# Antibody variants against an HxlR-type helix-turn-helix protein

The target is an HTH hxlR-type domain-containing protein. Its binding site spans strands, a neighbouring loop and several helices, mixing hydrophobic patches with charged side chains.

Target sequence: MGKARHSRFDCAPGCSVEAAIGLLDGKWKSIILWHLLQEDILRFNELRRRIPNVTQKMLTNQLRELEEDGLILRKVYAQVPPKVEYRLSDLGLTLKPILLALKEWGEDHLDLYGRAKQV

The binder is an antibody Fv with these starting heavy and light chains: VH: QVQLVQSGAEVKKPGASVKVSCKASGYTSSLEAINWMRQAPGQGLEWMGWIDDWEDKTTYADKFQGRVTFTLDTSISTAYMELSRLRSDDTAVYYCARSVAGPYLGILGKWGQGTLVTVSS VL: DVVMTQSPLSLPVTLGQPASISCRSSQSLPRIAVYSYLHWYLQKPGQSPQLLIYLSSMRDWGVPDRFSGSGSGTDFTLKISRVEAEDVGVYYCMQATNGRPTFGQGTKLEIK

Structure prediction before any mutation:
């Protein structure tokens, strides 16, 4: 059982922004969601292969948190070997415009090695 | 990224059956729900139903219940639609389409190229 | 069944001018947040339909931002801010209540 996440219930102005950012908090969550937006449905190992340097433990934990937050759905098929698939929930799909805006902002304003582009 | 390729045109006589295939290819090995539609010449689109491995469910539009059968062969990523007891008003282009985020949202992301089925005596 | 009614059924438009297509459902459509289960497809001449707008207002990958969708409840609109030649074709709205889609009749957009 993991710790309670996103424990803020009574917020100053801007709290909804902080809460929304918290759903994407983590090294891998935005890229997991990006791949699911592109492919609609993926197996665990397909996700792992698409995300360089993620360990199995880290990917499992990130997927669990995304599922707990209602952004993705998980299906386990009773077969040998087991098949586990992930797809976006309807709530998760509503993040597409936000992720696109972040991608476009980053491409327009950031050196991908961590510096903002000159205006 | 995912492409849907349908089987070729068919000419059938009234009373026969037709089976149209829809093969998914691309980057992912997983299927989403496959929907089937048809479009008679000069007419609009008509939904026939969907089949989904994730939901372990097949749903047919009421008009086609009893005449149409959907099947999947997940080993070759292929969906099939079989329509029986064909009539001349079954002449149409038949389309498959892959859902986005499951079948219940009804988002039809990728469509096959269509299969013309002509029913004539 | 949920009946979808499009207007107009024929839409001649001058290049570079805006276009607007209406879609009305016989009952209120389900939604998540502000996103109704209402989708728009374009069928260009001689092609299969392609997804244009989903969940009432979300553009599919590669769809230009001159296309926009709006509406809620029973009344929905697709707008093209400046019509281009490649926009010619038949536009369909489609609802998906309970996973049982129904299409509108289609709106044929032509350059006059």

Every structure and outcome here comes from computer prediction, not laboratory measurement. Numbering is sequential along each chain, and binder residues are marked heavy or light. Each design is compared with the parent, the best design up to that point.

## 1. Heavy Gly102Ser

What is the expected affinity change for heavy Gly102Ser?

An increase, and this design becomes the parent. The glycine in CDR-H3 only grazes target Arg87, whereas serine hydrogen-bonds to target Asp90 through both backbone and side chain. A small hydroxyl suits a carboxylate, which may explain the gain. Elsewhere, heavy Asp53 gains a backbone hydrogen bond to target Lys75, and heavy Thr28 loses its bond to target Glu46.

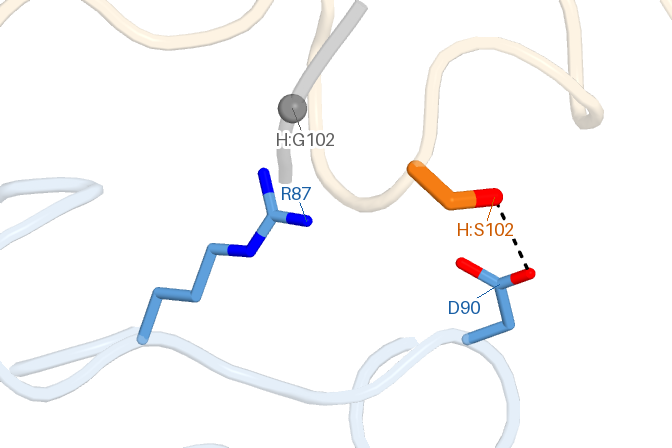
Heavy Gly102Ser is shown with the old residue in gray, the new in orange, and target Arg87 and Asp90 in blue. These views use one predicted model apiece and draw its polar contacts as dashes; the text goes by what most predictions agree on, which may be fewer bonds.

## 2. Heavy Trp54Asp and Val100Leu

Heavy Trp54Asp with heavy Val100Leu: keep or toss?

Toss; predicted binding is far worse. In the parent, the CDR-H2 tryptophan lies across target Leu73, Arg74, Lys75, Glu85 and Arg87, while the CDR-H3 valine meets target Leu93. The variant cannot be placed reliably. Trading a broad ring for a small acid near target Glu85 is a plausible cause, but neither swap is tested alone.

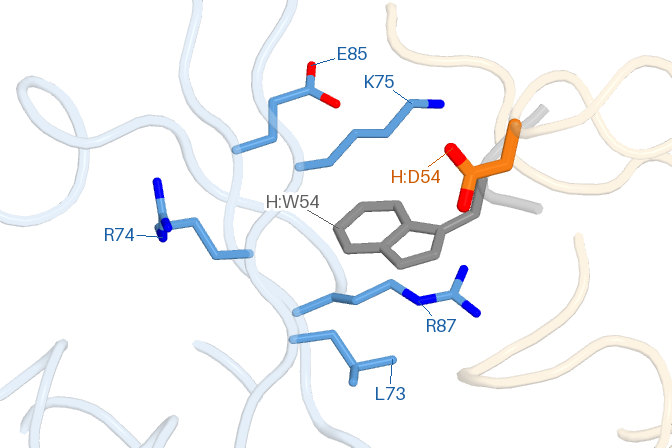
Heavy Trp54Asp is shown with target Leu73, Arg74, Lys75, Glu85 and Arg87.

## 3. Heavy Arg98His and light Tyr54Asp

Does heavy Arg98His with light Tyr54Asp enhance affinity over the parent?

No, computed affinity is greatly diminished. The parent's CDR-H3 arginine forms a salt bridge with target Asp40, and its framework tyrosine rests against target Leu93 and hydrogen-bonds to Lys96. The variant yields no trustworthy complex. Histidine, shorter and mostly neutral, would probably lose the bridge, and aspartate is a poor neighbour for leucine, so either could contribute.

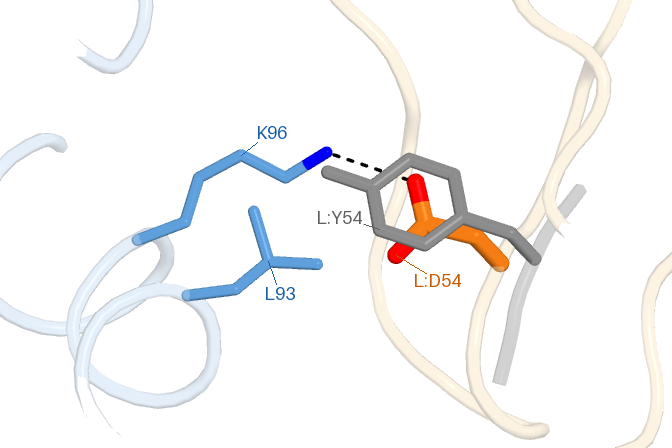
Light Tyr54Asp is shown with target Leu93 and Lys96.

## 4. Heavy Leu105Ile and Ile107Leu

Would heavy Leu105Ile with heavy Ile107Leu be preferred for engaging the target?

No, the parent is predicted to bind far better. In its CDR-H3, heavy Leu105 sits against target Asp90, and heavy Ile107 just brushes target Leu93. The variant's placement is too uncertain for contacts to explain the loss. These swaps change only branching, which suggests that side-chain shape matters in this loop.

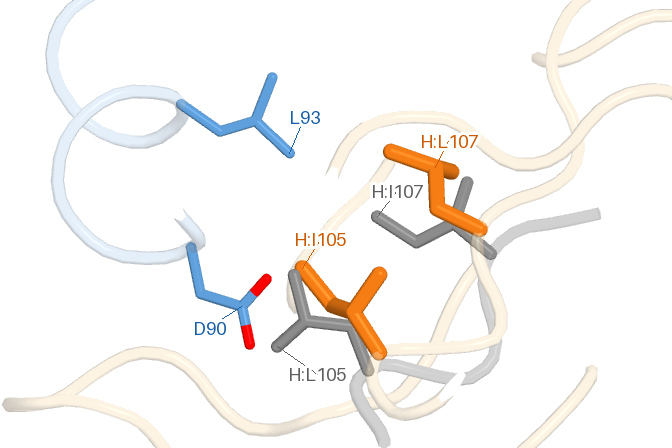
Heavy Leu105Ile and Ile107Leu are shown with target Asp90 and Leu93.

## 5. Heavy Trp54Ser and light Tyr54Gln

After heavy Trp54Ser and light Tyr54Gln, does the antibody bind more or less avidly?

Far less avidly, by prediction. The swaps remove the ring covering the target's strands and the ring beside target Leu93 and Lys96, and no dependable binding arrangement emerges. Serine cannot cover the area that tryptophan does, though this design alone cannot divide the blame.

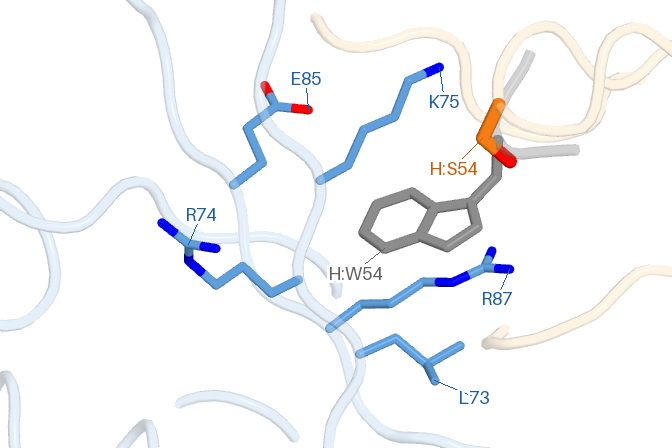
Heavy Trp54Ser, laid onto the parent's pose, is shown with target Leu73, Arg74, Lys75, Glu85 and Arg87.

## 6. Light Met58Trp

What affinity change is expected from light Met58Trp?

A decrease. The CDR-L2 methionine lies against target Thr94 and Pro97. Tryptophan keeps those partners and reaches target Leu93 and Lys96, but light Tyr54 loses its packing against that leucine. The larger ring may crowd this helical patch, so touching more of the target need not help.

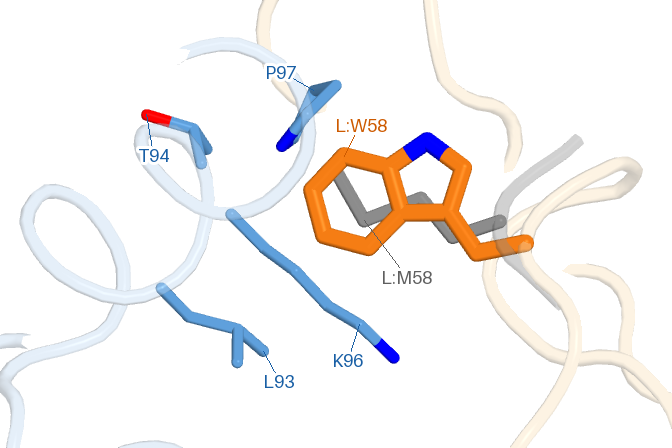
Light Met58Trp is shown with target Leu93, Thr94, Lys96 and Pro97.

## 7. Light Tyr54Asn

Light Tyr54Asn: keep or toss?

Either; modelled binding is about the same, and the parent stays. Tyrosine touches target Leu93 and hydrogen-bonds to Lys96, while asparagine makes no lasting contact. Those interactions therefore look dispensable. This points toward the heavy-chain swaps in designs 3 and 5, although aspartate and glutamine need not behave like asparagine.

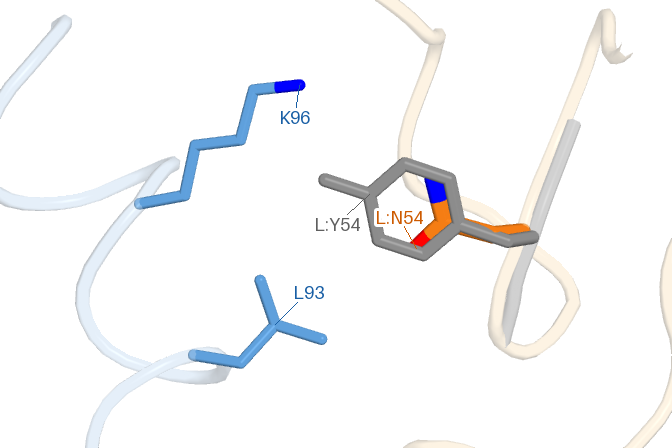
Light Tyr54Asn is shown with target Leu93 and Lys96.

## 8. Heavy Ser30Asp

Does heavy Ser30Asp show enhanced affinity over the parent?

No, predicted affinity is diminished. The CDR-H1 serine nestles against target Ile41 and hydrogen-bonds to target Glu85. Aspartate instead puts a negative charge beside that glutamate, probably turning an attraction into a repulsion.

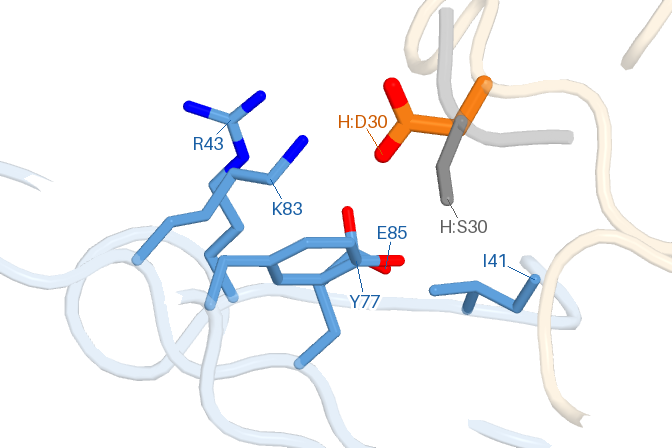
Heavy Ser30Asp is shown with target Ile41, Arg43, Tyr77, Lys83 and Glu85.

## 9. Heavy Glu32Gly

Would heavy Glu32Gly be preferred over the parent?

Yes, it is predicted to bind better and is carried forward. The CDR-H1 glutamate contacts target Ile41 and forms a salt bridge with target Arg87, whereas glycine only skims the isoleucine. Meanwhile, heavy Ala101 gains a backbone hydrogen bond to target Asp40. Removing bulk and charge near this acidic loop may let CDR-H3 settle, outweighing the lost bridge.

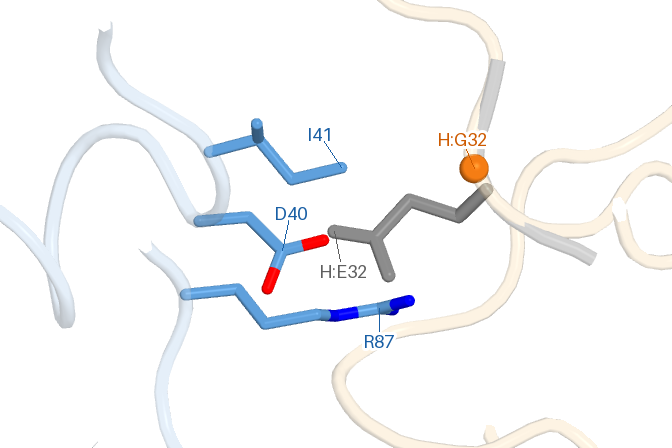
Heavy Glu32Gly is shown with target Asp40, Ile41 and Arg87.

## 10. Heavy Trp54Phe and light Met58Ile

After heavy Trp54Phe and light Met58Ile, is binding more or less avid?

Apparently neither; computed binding looks unchanged, so the parent stays. Phenylalanine covers the same target residues as tryptophan and adds a backbone hydrogen bond to target Tyr77, suggesting that a smaller aromatic ring can serve. Isoleucine keeps target Pro97 but loses Thr94.

Other changes may offset one another. For example, heavy Asp52 gains a salt bridge with target Arg87, while heavy Ala101 loses its backbone bond to that residue.

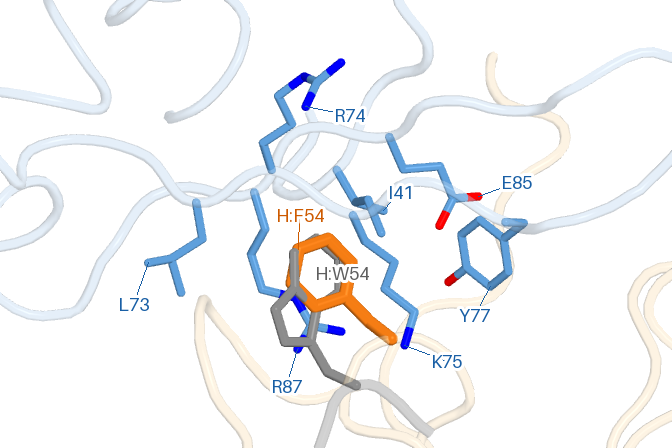
Heavy Trp54Phe is shown with target Ile41, Leu73, Arg74, Lys75, Tyr77, Glu85 and Arg87.

## 11. Heavy Val100Ala

How is affinity expected to change with heavy Val100Ala?

It falls. Valine leans on target Leu93, whereas alanine loses that contact and only grazes target Asp40 and Arg87. Heavy Ser102 also loses its hydrogen bonds to target Asp90, and CDR-H1 contacts shift around target Ile41. Alanine may be too small to support CDR-H3 against the helix.

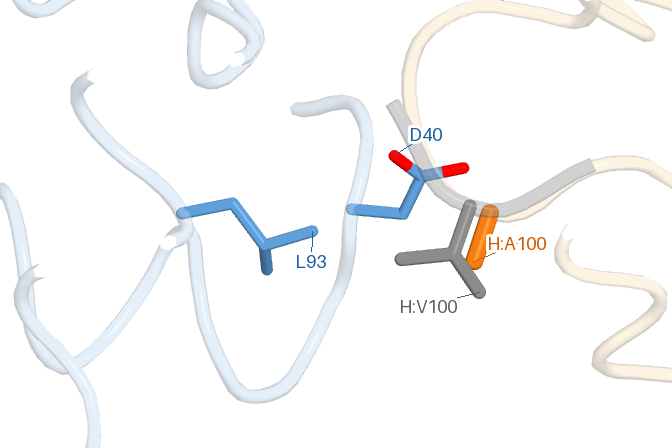
Heavy Val100Ala is shown with target Asp40 and Leu93.

## 12. Light Met58Ile

Light Met58Ile on its own: keep or toss?

Either; predicted binding is essentially unaffected, and methionine stays. Isoleucine again holds target Pro97 without Thr94. Hydrogen bonds from light Tyr54 to target Lys96 and from heavy Ala101 to target Asp40 disappear at no evident cost. Read alongside design 10, this suggests that heavy Trp54Phe is also roughly neutral.

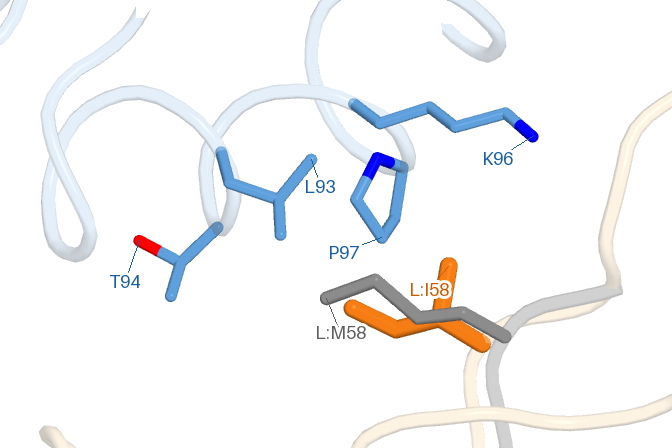
Light Met58Ile is shown with target Leu93, Thr94, Lys96 and Pro97.

## 13. Heavy Ala101Gly

Does heavy Ala101Gly enhance affinity over the parent?

No, modelled affinity is comparable, and alanine stays. Both residues hydrogen-bond through the backbone to target Asp40 and Arg87, so the methyl group appears unnecessary. Other contacts shift with little net effect: heavy Ser30 gains a hydrogen bond to target Tyr77, for instance, while heavy Val100 loses its packing against target Leu93.

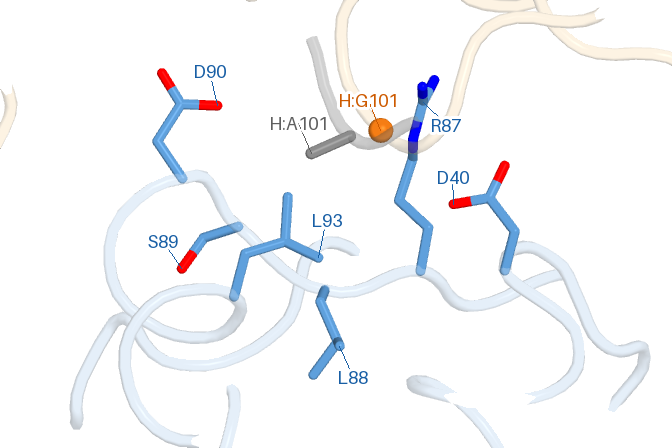
Heavy Ala101Gly is shown with target Asp40, Arg87, Leu88, Ser89, Asp90 and Leu93.

## 14. Heavy Tyr27Leu and Val100Ile

Would heavy Tyr27Leu with heavy Val100Ile be preferred for engaging the target?

Yes, predicted binding is better, and both swaps are kept. The CDR-H1 tyrosine rests against target Glu46, while leucine finds no consistent partner. Isoleucine only brushes target Asp40 and Leu93, where valine packs against the latter.

Heavy Ser29 takes over packing against target Ile41 from heavy Ser30 and bonds to that isoleucine's backbone. Heavy Ser30 gains a hydrogen bond to target Tyr77, and heavy Ser102 loses its bonds to target Asp90. Similar shifts accompany design 13, so the contacts do not readily explain the gain, and neither swap can take sole credit.

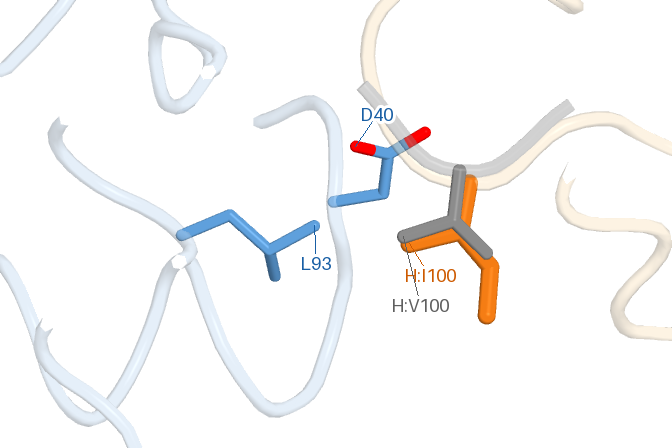
Heavy Val100Ile is shown with target Asp40 and Leu93.

## What does this target want from a binder?

Design 14 is the best overall and is predicted to bind far better than the start, with a confidently modelled interface. It carries heavy Tyr27Leu, Glu32Gly, Val100Ile and Gly102Ser.

Final sequence: VH: QVQLVQSGAEVKKPGASVKVSCKASGLTSSLGAINWMRQAPGQGLEWMGWIDDWEDKTTYADKFQGRVTFTLDTSISTAYMELSRLRSDDTAVYYCARSIASPYLGILGKWGQGTLVTVSS VL: DVVMTQSPLSLPVTLGQPASISCRSSQSLPRIAVYSYLHWYLQKPGQSPQLLIYLSSMRDWGVPDRFSGSGSGTDFTLKISRVEAEDVGVYYCMQATNGRPTFGQGTKLEIK

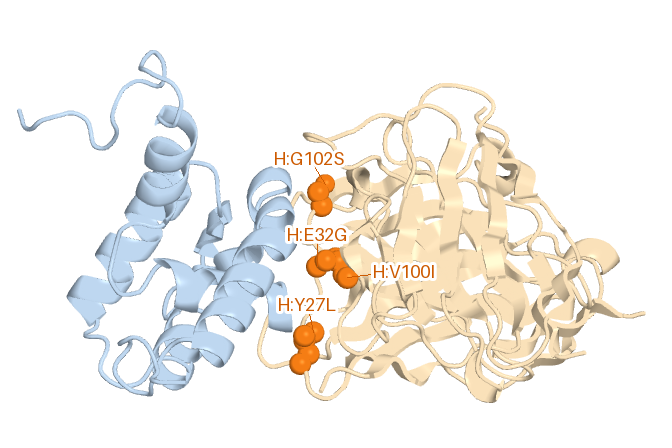
The whole final complex is shown with the target in pale blue, the binder in pale orange, and side chains that differ from the start as orange spheres.

The predictions favor an aromatic ring at heavy 54 across the target's strands, and a small hydrogen-bond donor at heavy 30 beside target Glu85. Glycine is preferred to glutamate at heavy 32, and either alanine or glycine at heavy 101 supplies backbone bonds to target Asp40 and Arg87. Heavy 100 suits valine or, alongside heavy Leu27, isoleucine. Serine is favored over glycine at heavy 102, although its bonds to target Asp90 do not persist.

The light chain covers the helices. Light Ile32 sits on target Asp90, Leu91 and Thr94, and light Trp61 on a patch including target Trp34, Leu37 and Leu100, though neither position is varied. Light 58 accepts methionine or isoleucine, and light 54 tolerates asparagine.

The predictions argue against an acid at heavy 30, alanine at heavy 100 and tryptophan at light 58. Less directly, since the evidence comes from paired swaps, they also discourage small polar residues at heavy 54, replacing heavy Arg98, and changing the branching at heavy 105 and 107 together.